Fitting a nanobody to a helix and strand surface of NrdI

A surface that mixes charged side chains, nonpolar patches and exposed backbone asks several things of a binder at once. Charges need partners, nonpolar groups need cover that fits, and polar groups that give up water need hydrogen bonds in return. This was the problem at a site on NrdI, the class Ib ribonucleoside-diphosphate reductase assembly flavoprotein from Bacillota. All structures and binding outcomes here were predicted by modelling, and none was measured.

The target sequence was: MIKRRDENMLVVFYSETGNVATFVEKTGLETFEVVTGDETIDQPFVVVTPTTGDGEAPYELTLFLDEHKDYIRGVAASGDLAWGDSYGAAARVIAEEYDVPVIHVFELEGTDEDVTTFVDAVKAL

The starting nanobody was: DVQLVESGGGSVQAGGSLRLSCAASGKTFVIRMMGWFRQAPGKEREGVAAGNTDSGRTYYADSVKGRFTVSLDNAENTVYLQMNSLKPEDTALYYCAAGLVAFDDWYTRTDYAYWGQGTQVTVSS

Predicted complex (target, then binder):
Amino acid sequence: MIKRRDENMLVVFYSETGNVATFVEKTGLETFEVVTGDETIDQPFVVVTPTTGDGEAPYELTLFLDEHKDYIRGVAASGDLAWGDSYGAAARVIAEEYDVPVIHVFELEGTDEDVTTFVDAVKAL
Amino acid sequence: DVQLVESGGGSVQAGGSLRLSCAASGKTFVIRMMGWFRQAPGKEREGVAAGNTDSGRTYYADSVKGRFTVSLDNAENTVYLQMNSLKPEDTALYYCAAGLVAFDDWYTRTDYAYWGQGTQVTVSS
């Protein structure tokens, strides 16, 4: 039996309003929630982030990512229209900072199509 | 996985034409954008042209509009770059790139998850 990389990919996430938590739960993939930024892991992951008011990633998430640079494989972001923020801005910020690809952008908790698209993108990595 | 194979580079005189090709293979159904970037000696890599694989919409850098044409063959998962009226300033290493998310500001390197090895284009006076 050949074990594919996408079957072991961890989804690291930060969730402020619950939107990202709802999205990653729907994927059925293994998840890990960043809460303080002091957490540690020792395996490859993709990251799913909300977008803050200025189009940036949450501070706690950036602390975590700075200590796990070699494990990051890609980034996806939720946009929260309640704050008028740019769609997907946090994903592009993280992608540029850590030189990893943007793999998905979705609105709020994401649709079923967003979940399918994200999972397909993760499997293609 | 996705793999990109480029062809068509070479040397021409100013005013000449070349046609670049880039064939994608593997899990190509995840590709939403295909594009061309270039890097001249001493300069940063820059976007040249791109196409959205769903809509067929094309994008061009101002410096190449009217001279270069990008086209997509979705059945063959291939993007082409027809380069006409070539100038010495078009001399560069040309890269094919594939993105998993399509953005209208199509020229940001980290929006593209997959890259070819590059093909040299040299335009002499």

Residues are numbered sequentially along each chain, without an antibody numbering scheme. In the starting model, the binder's CDR1 loop lay against the target helix carrying Asp120, Lys123 and Ala124. Its CDR3 loop covered the target's Pro101 to His104 stretch and reached the charged Arg92 and Asp99. Each trial mutated the best design so far, called the reference, and was judged against it.

Trial 1 made D105I in CDR3, and from what the model said, it likely diminished binding. The binder's Asp105 had formed a salt bridge with the target's Arg92. Isoleucine has a branched hydrocarbon side chain that can neither balance the charge of arginine nor accept its hydrogen bonds. The variant could not be placed reliably on the target, so the lost pairing was an inferred cause. The starting design remained the reference.

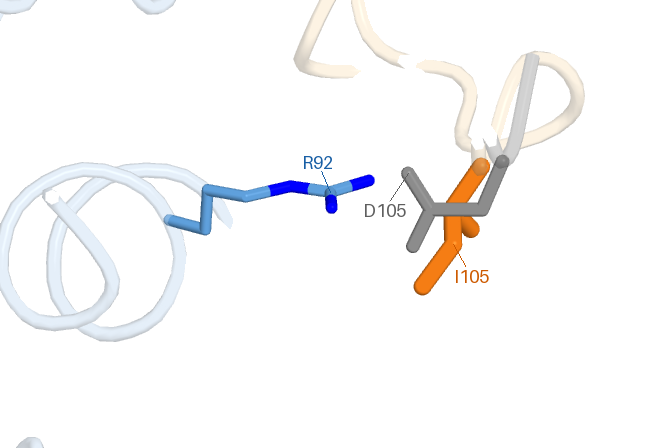
D105I is shown near the target's Arg92, with the old side chain in gray, the new one in orange and the target residue in blue. The close-ups each come from a single predicted structure, whose polar contacts are dashed; a bond that most other predictions lack is treated as absent in the text.

In trial 2, the A113S variant was predicted to perform far worse against the target than the reference. The binder's Ala113, in CDR3, had rested against the ring of the target's Pro101. Serine adds only a hydroxyl, but taking a hydroxyl out of water is costly unless it finds a partner. That may have been the trouble beside a nonpolar proline, although there was no dependable structure to confirm it. The mutation was dropped.

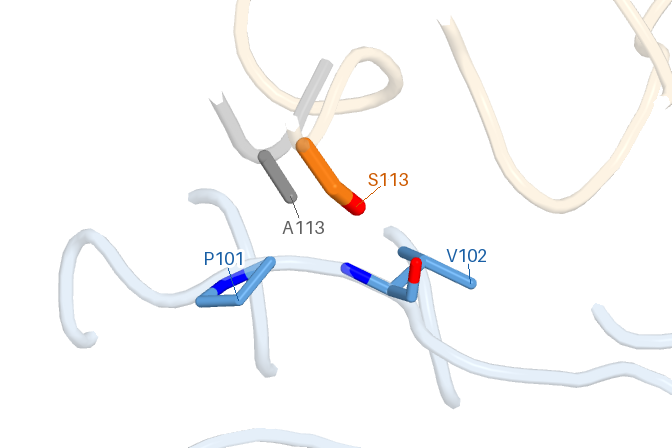
A113S is shown with the target's Pro101 and Val102.

Trial 3 combined D105Y and Y114H, following which the binder was expected to hold the target less tightly. Tyrosine removed the charge that binder position 105 had offered to the target's Arg92. Histidine put a smaller ring in place of the binder's Tyr114, which had lain against the target's Ala124 and hydrogen bonded to its backbone. The new contacts were uncertain, and either CDR3 mutation could have been responsible. Neither was kept.

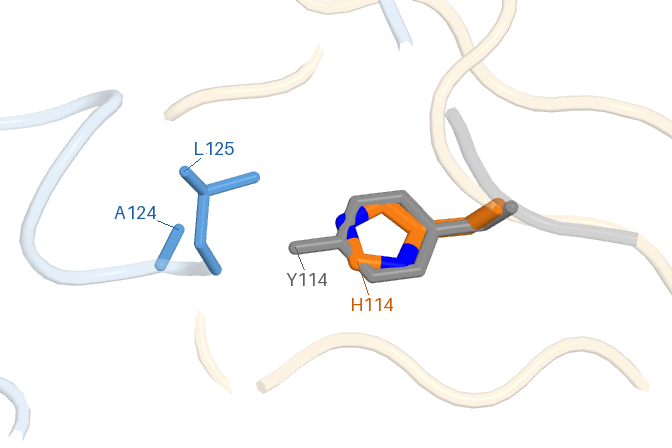
Y114H is shown with the target's Ala124 and Leu125.

For R57S in trial 4, the computed result was essentially unaltered binding. The binder's Arg57 sat in CDR2 without any lasting contact with the target, and serine made none either. Exchanging a long, charged side chain for a short, neutral one is a large chemical change, but it apparently mattered little where neither had a partner. The reference kept its arginine.

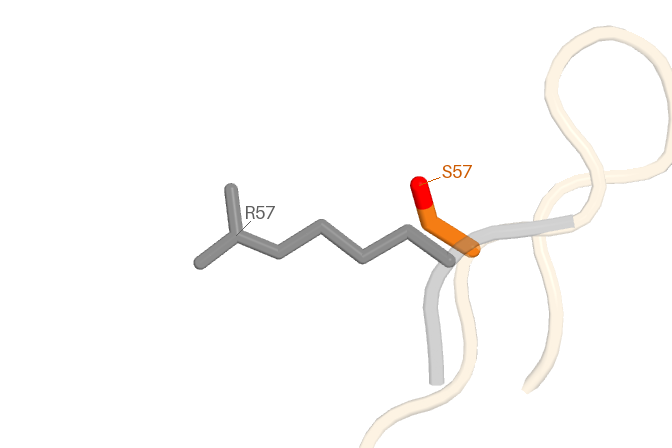
R57S is shown with no target residue near enough to be drawn.

Trial 5 introduced K27I and V101M, and what came back was a large decline in predicted binding. In the binder's CDR1, Lys27 had donated a hydrogen bond to the backbone of the target's Lys123 and leaned on Ala124. In CDR3, Val101 had fitted against the target's Ile103 and His104. An isoleucine side chain cannot donate that bond, and methionine, though nonpolar, is longer and more flexible than valine. With no trustworthy complex and no separate test of either mutation, the cause stayed open, and both were discarded.

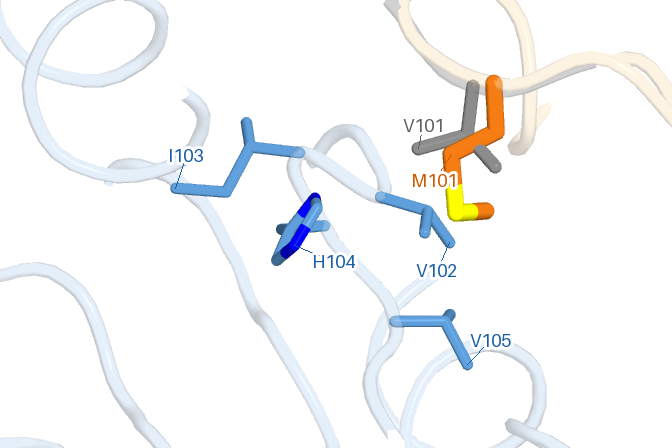
V101M is laid onto the earlier design's pose beside the target's Val102, Ile103, His104 and Val105.

After D111N and A113E in trial 6, the modelled interface was plausibly much less stable. The binder's Asp111, like Asp105, had been paired with the target's Arg92, and asparagine preserves its shape while removing its charge. Glutamate meanwhile put a charge where the binder's Ala113 had met the target's nonpolar Pro101. Both were reasonable suspects, but the model settled on no clear arrangement, and the reference stood.

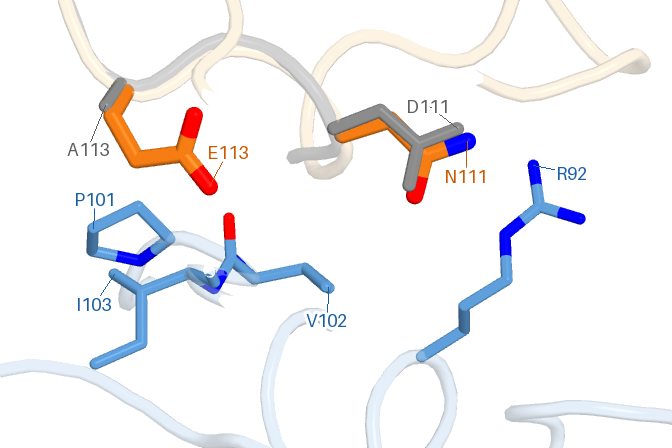
D111N and A113E are laid onto the earlier design's pose with the target's Arg92, Pro101, Val102 and Ile103.

Trial 7 paired V101N with R109W, which according to the model likely weakened binding greatly. Asparagine brought a polar amide to the spot where the binder's Val101 had touched the target's Ile103 and His104. Tryptophan replaced the binder's Arg109 with a bulky, neutral ring system unable to keep its salt bridge to the target's Asp99. The binding geometry was unresolved, and the loss could not be divided between packing and charge. Neither mutation went forward.

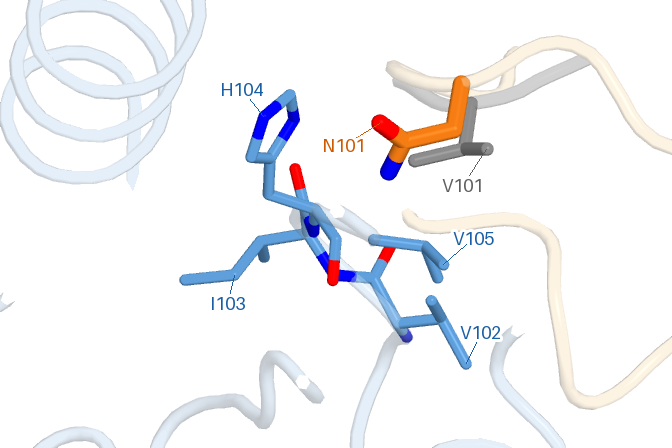
V101N is laid onto the earlier design's pose next to the target's Val102 through His104.

In trial 8, the D111R variant performed far worse than the reference in the prediction. The mutation reversed the charge of a binder residue that had formed a salt bridge with the target's Arg92. No reliable pose emerged, but the likely explanation was that attraction had become repulsion, with a longer side chain to accommodate as well. Because this mutation came alone, it tied the loss directly to position 111, where aspartate was retained.

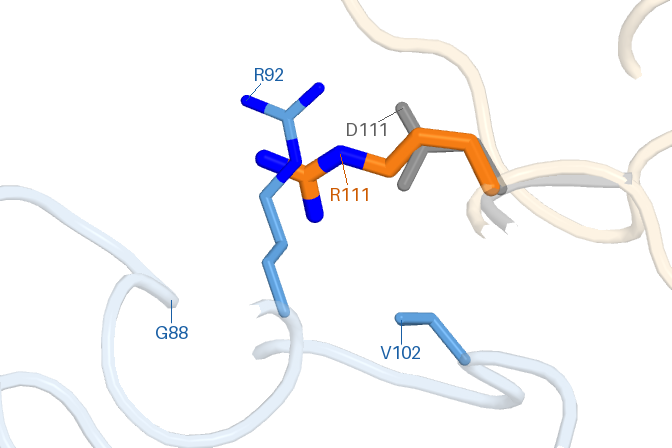
D111R is laid onto the earlier design's pose with the target's Gly88, Arg92 and Val102.

Following R32K and T110N in trial 9, the binder was predicted to bind more tightly. Binder position 32, in CDR1, made no persistent target contact as either arginine or lysine. In CDR3, Thr110 had sat against the target's Ala95 while its backbone hydrogen bonded to that of the target's Val102. Asn110 preserved those contacts and added a hydrogen bond to the target's Asp99, a natural partner for an amide. That bond may have helped, but an indirect effect of Lys32 could not be excluded. Both mutations entered the new reference.

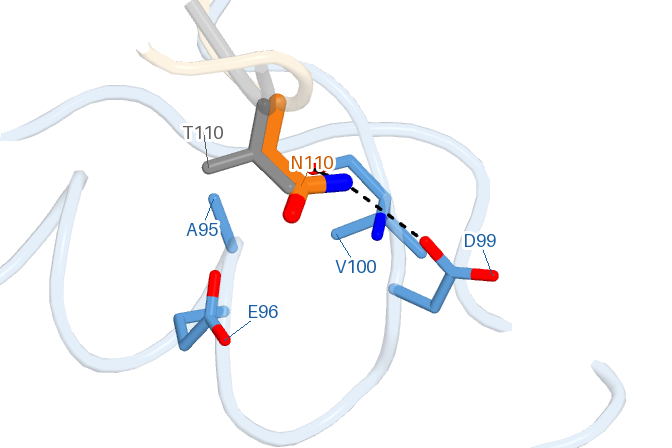
T110N is shown with the target's Ala95, Glu96, Asp99 and Val100.

For L100F in trial 10, the calculation gave about the same binding as the reference. The binder's Leu100, in CDR3, had contacted the target's Ile103 and Ala121. The larger phenylalanine also reached the target's Pro101, Ala124 and Leu125, but the neighbouring binder residue, Val101, lost its contact with Ile103. Packing gained at one position seemed to have been paid for at the next, and leucine stayed.

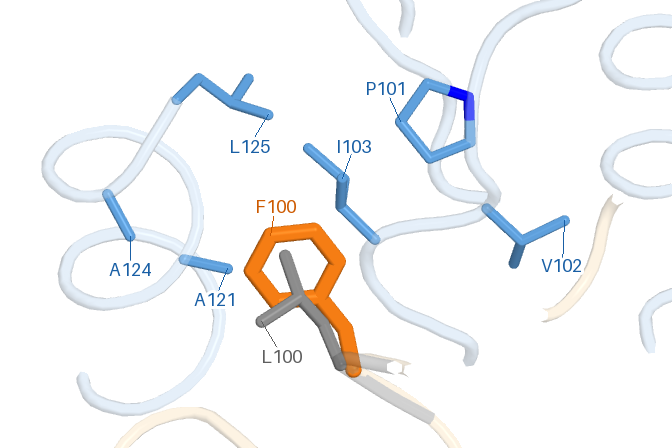
L100F is shown among the target's Pro101, Ile103, Ala121, Ala124 and Leu125.

Introducing A113L in trial 11 gave an improvement in predicted binding. Where the binder's Ala113 had reached only the target's Pro101, leucine spanned Pro101 and Ala121. Set beside the serine and glutamate variants, this suggested a nonpolar patch with room for more hydrocarbon.

The binder also shifted on the target. Its Lys27 exchanged contacts with the target's Lys123 and Ala124 for a salt bridge to Asp120, from which the binder's Phe29 drew away. The binder's Val101 gained contact with the target's Val105, and its Asn110 gained a hydrogen bond to the backbone of the target's Ala95. The benefit belonged to a single mutation, then, but may have arisen across the interface. This variant became the reference.

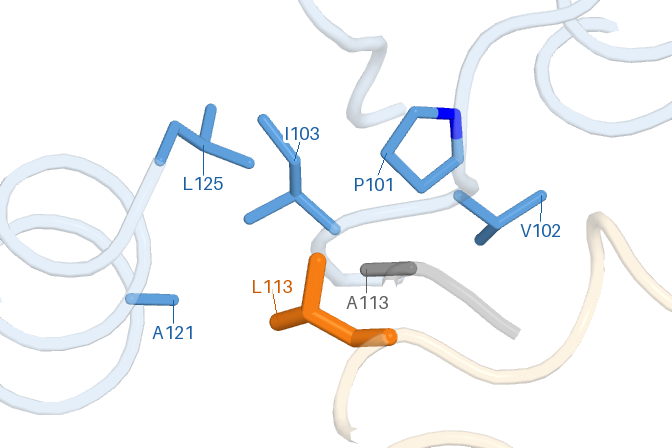
A113L is shown with the target's Pro101, Ile103, Ala121 and Leu125.

Trial 12 applied L100F to this reference, and the computed interface was plausibly far less stable. In the shifted pose, the binder's Leu100 had only grazed the target's Ile103, His104, Thr117 and Ala121, and with phenylalanine no convincing complex was found. The only difference from trial 10 was the binder's Leu113, which now covered Pro101 and Ala121, target residues the ring had used before. The larger side chains probably competed for space, showing how a mutation's effect can depend on its neighbours. It was rejected.

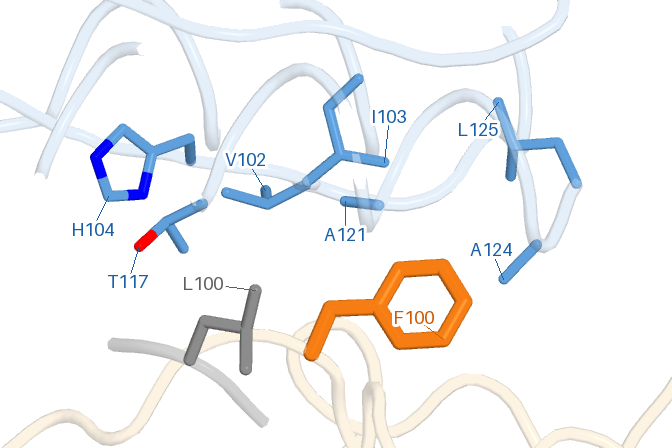
L100F is shown with the target's Ile103, His104, Thr117 and Ala121.

Following D105Q and N110Y in trial 13, the binder was expected to bind much less tightly. Glutamine could still form hydrogen bonds, but it lacked the charge with which the binder's Asp105 had engaged the target's Arg92. The binder's Asn110 had nestled against the target's Asp99 and Val100, hydrogen bonding to Asp99 and to the backbones of Ala95 and Val102. A tyrosine ring may have been too large there. The variant's placement was too uncertain to check either idea, and both mutations were left behind.

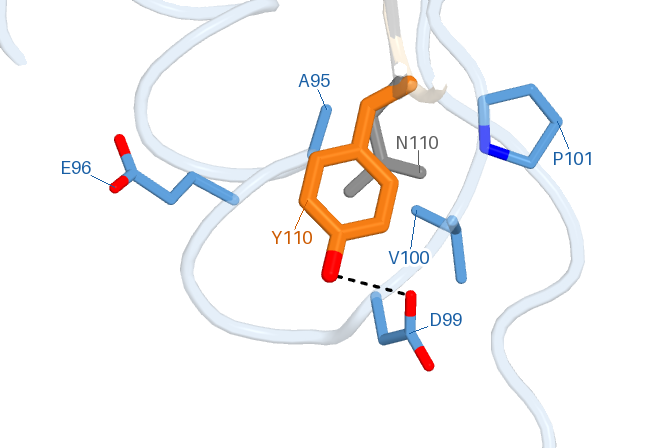
N110Y is shown with the target's Ala95, Glu96, Asp99, Val100 and Pro101.

For N110T with Y114L in trial 14, the computed result was tighter binding. Threonine, restored at binder position 110, gave up the hydrogen bonds to the target's Ala95 and Asp99, but fitted against Ala95, Asp99 and Val100 and held the backbone bond to Val102. The bonds made by asparagine were evidently dispensable in this setting. The binder's Tyr114 had by now only brushed the target's Ala121 and Ala124, and leucine just skimmed Ala124. Elsewhere, the binder's Phe29 returned to the target's Asp120. Neither mutation could be credited alone, and both passed into the reference.

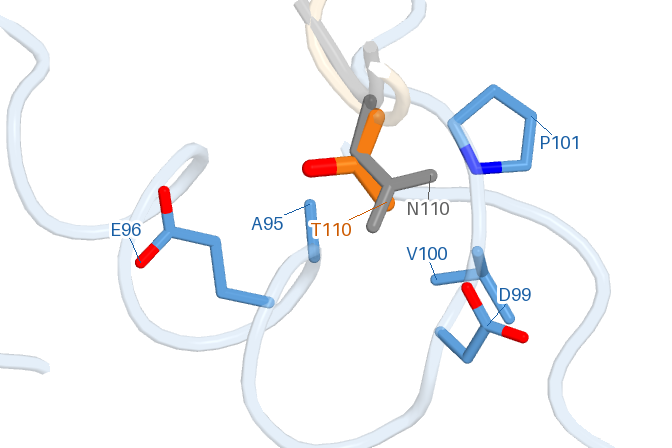
N110T is shown with the target's Ala95, Glu96, Asp99, Val100 and Pro101.

Trial 15 introduced L100F and T108I, and the result was a steep decline in predicted binding. In place of the light contacts of the binder's Leu100, phenylalanine pressed against the target's Ala121. Binder position 108 made only glancing contact with the target's Arg92 as either threonine or isoleucine, but the adjacent Arg109 lost its salt bridge to the target's Asp99. Crowding between the binder's Phe100 and Leu113 would agree with trial 12, although T108I may also have contributed. Neither was adopted.

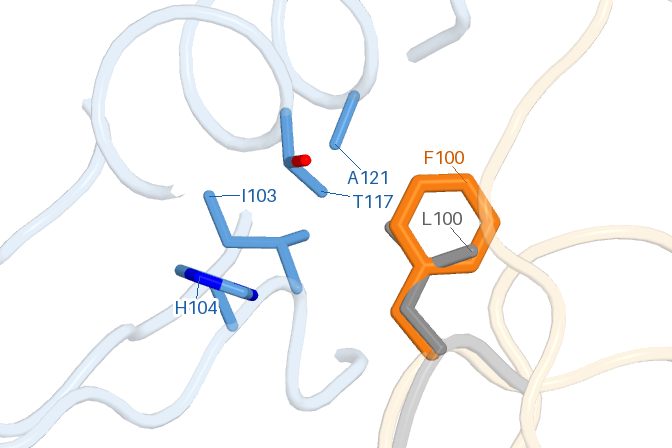
L100F is shown beside the target's Ile103, His104, Thr117 and Ala121.

The best design overall came from trial 14. It differed from the start by R32K, A113L and Y114L, had a confidently modelled interface, and was predicted to bind far better than the starting nanobody.

Its sequence was: DVQLVESGGGSVQAGGSLRLSCAASGKTFVIKMMGWFRQAPGKEREGVAAGNTDSGRTYYADSVKGRFTVSLDNAENTVYLQMNSLKPEDTALYYCAAGLVAFDDWYTRTDYLLWGQGTQVTVSS

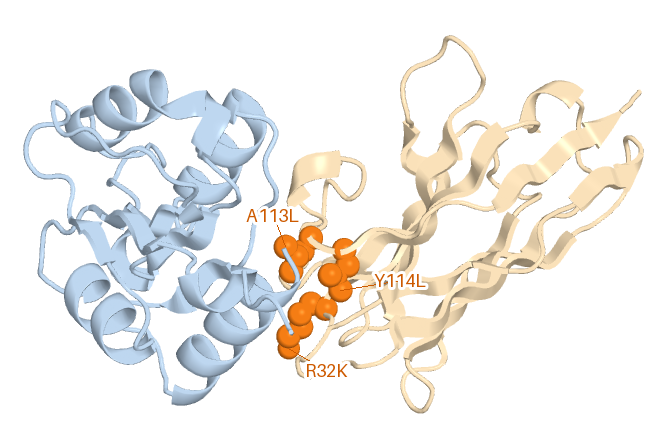
The whole final complex is shown with the target in pale blue, the binder in pale orange and the side chains that differ from the start as orange spheres.

Against this target, the predictions favored an interface carried mainly by CDR3, with charges matched to their partners. Aspartates at binder positions 105 and 111 faced the target's Arg92, and arginine at binder position 109 faced the target's Asp99. Every variant that removed one of these charges fared worse, although only positions 105 and 111 were tested alone. At binder position 110, both threonine and asparagine supported the backbone hydrogen bond to the target's Val102, suggesting that a compact side chain suited it.

The predictions also favored nonpolar side chains sized to the available space, most clearly leucine at binder position 113 against the target's Pro101 and Ala121. The binder's Val101 lay along the target's His104 and Val105, while its Phe103 and Phe29 covered the target's Arg92 and Asp120, respectively. Binder position 114 accepted leucine in place of an aromatic ring. The changes to avoid, as modelled, were removing or reversing the paired charges, placing a polar group at binder position 113, and combining Phe100 with Leu113. On the weaker evidence of paired mutations, the predictions also argued against a long or polar side chain at binder position 101 and a bulky ring at 110.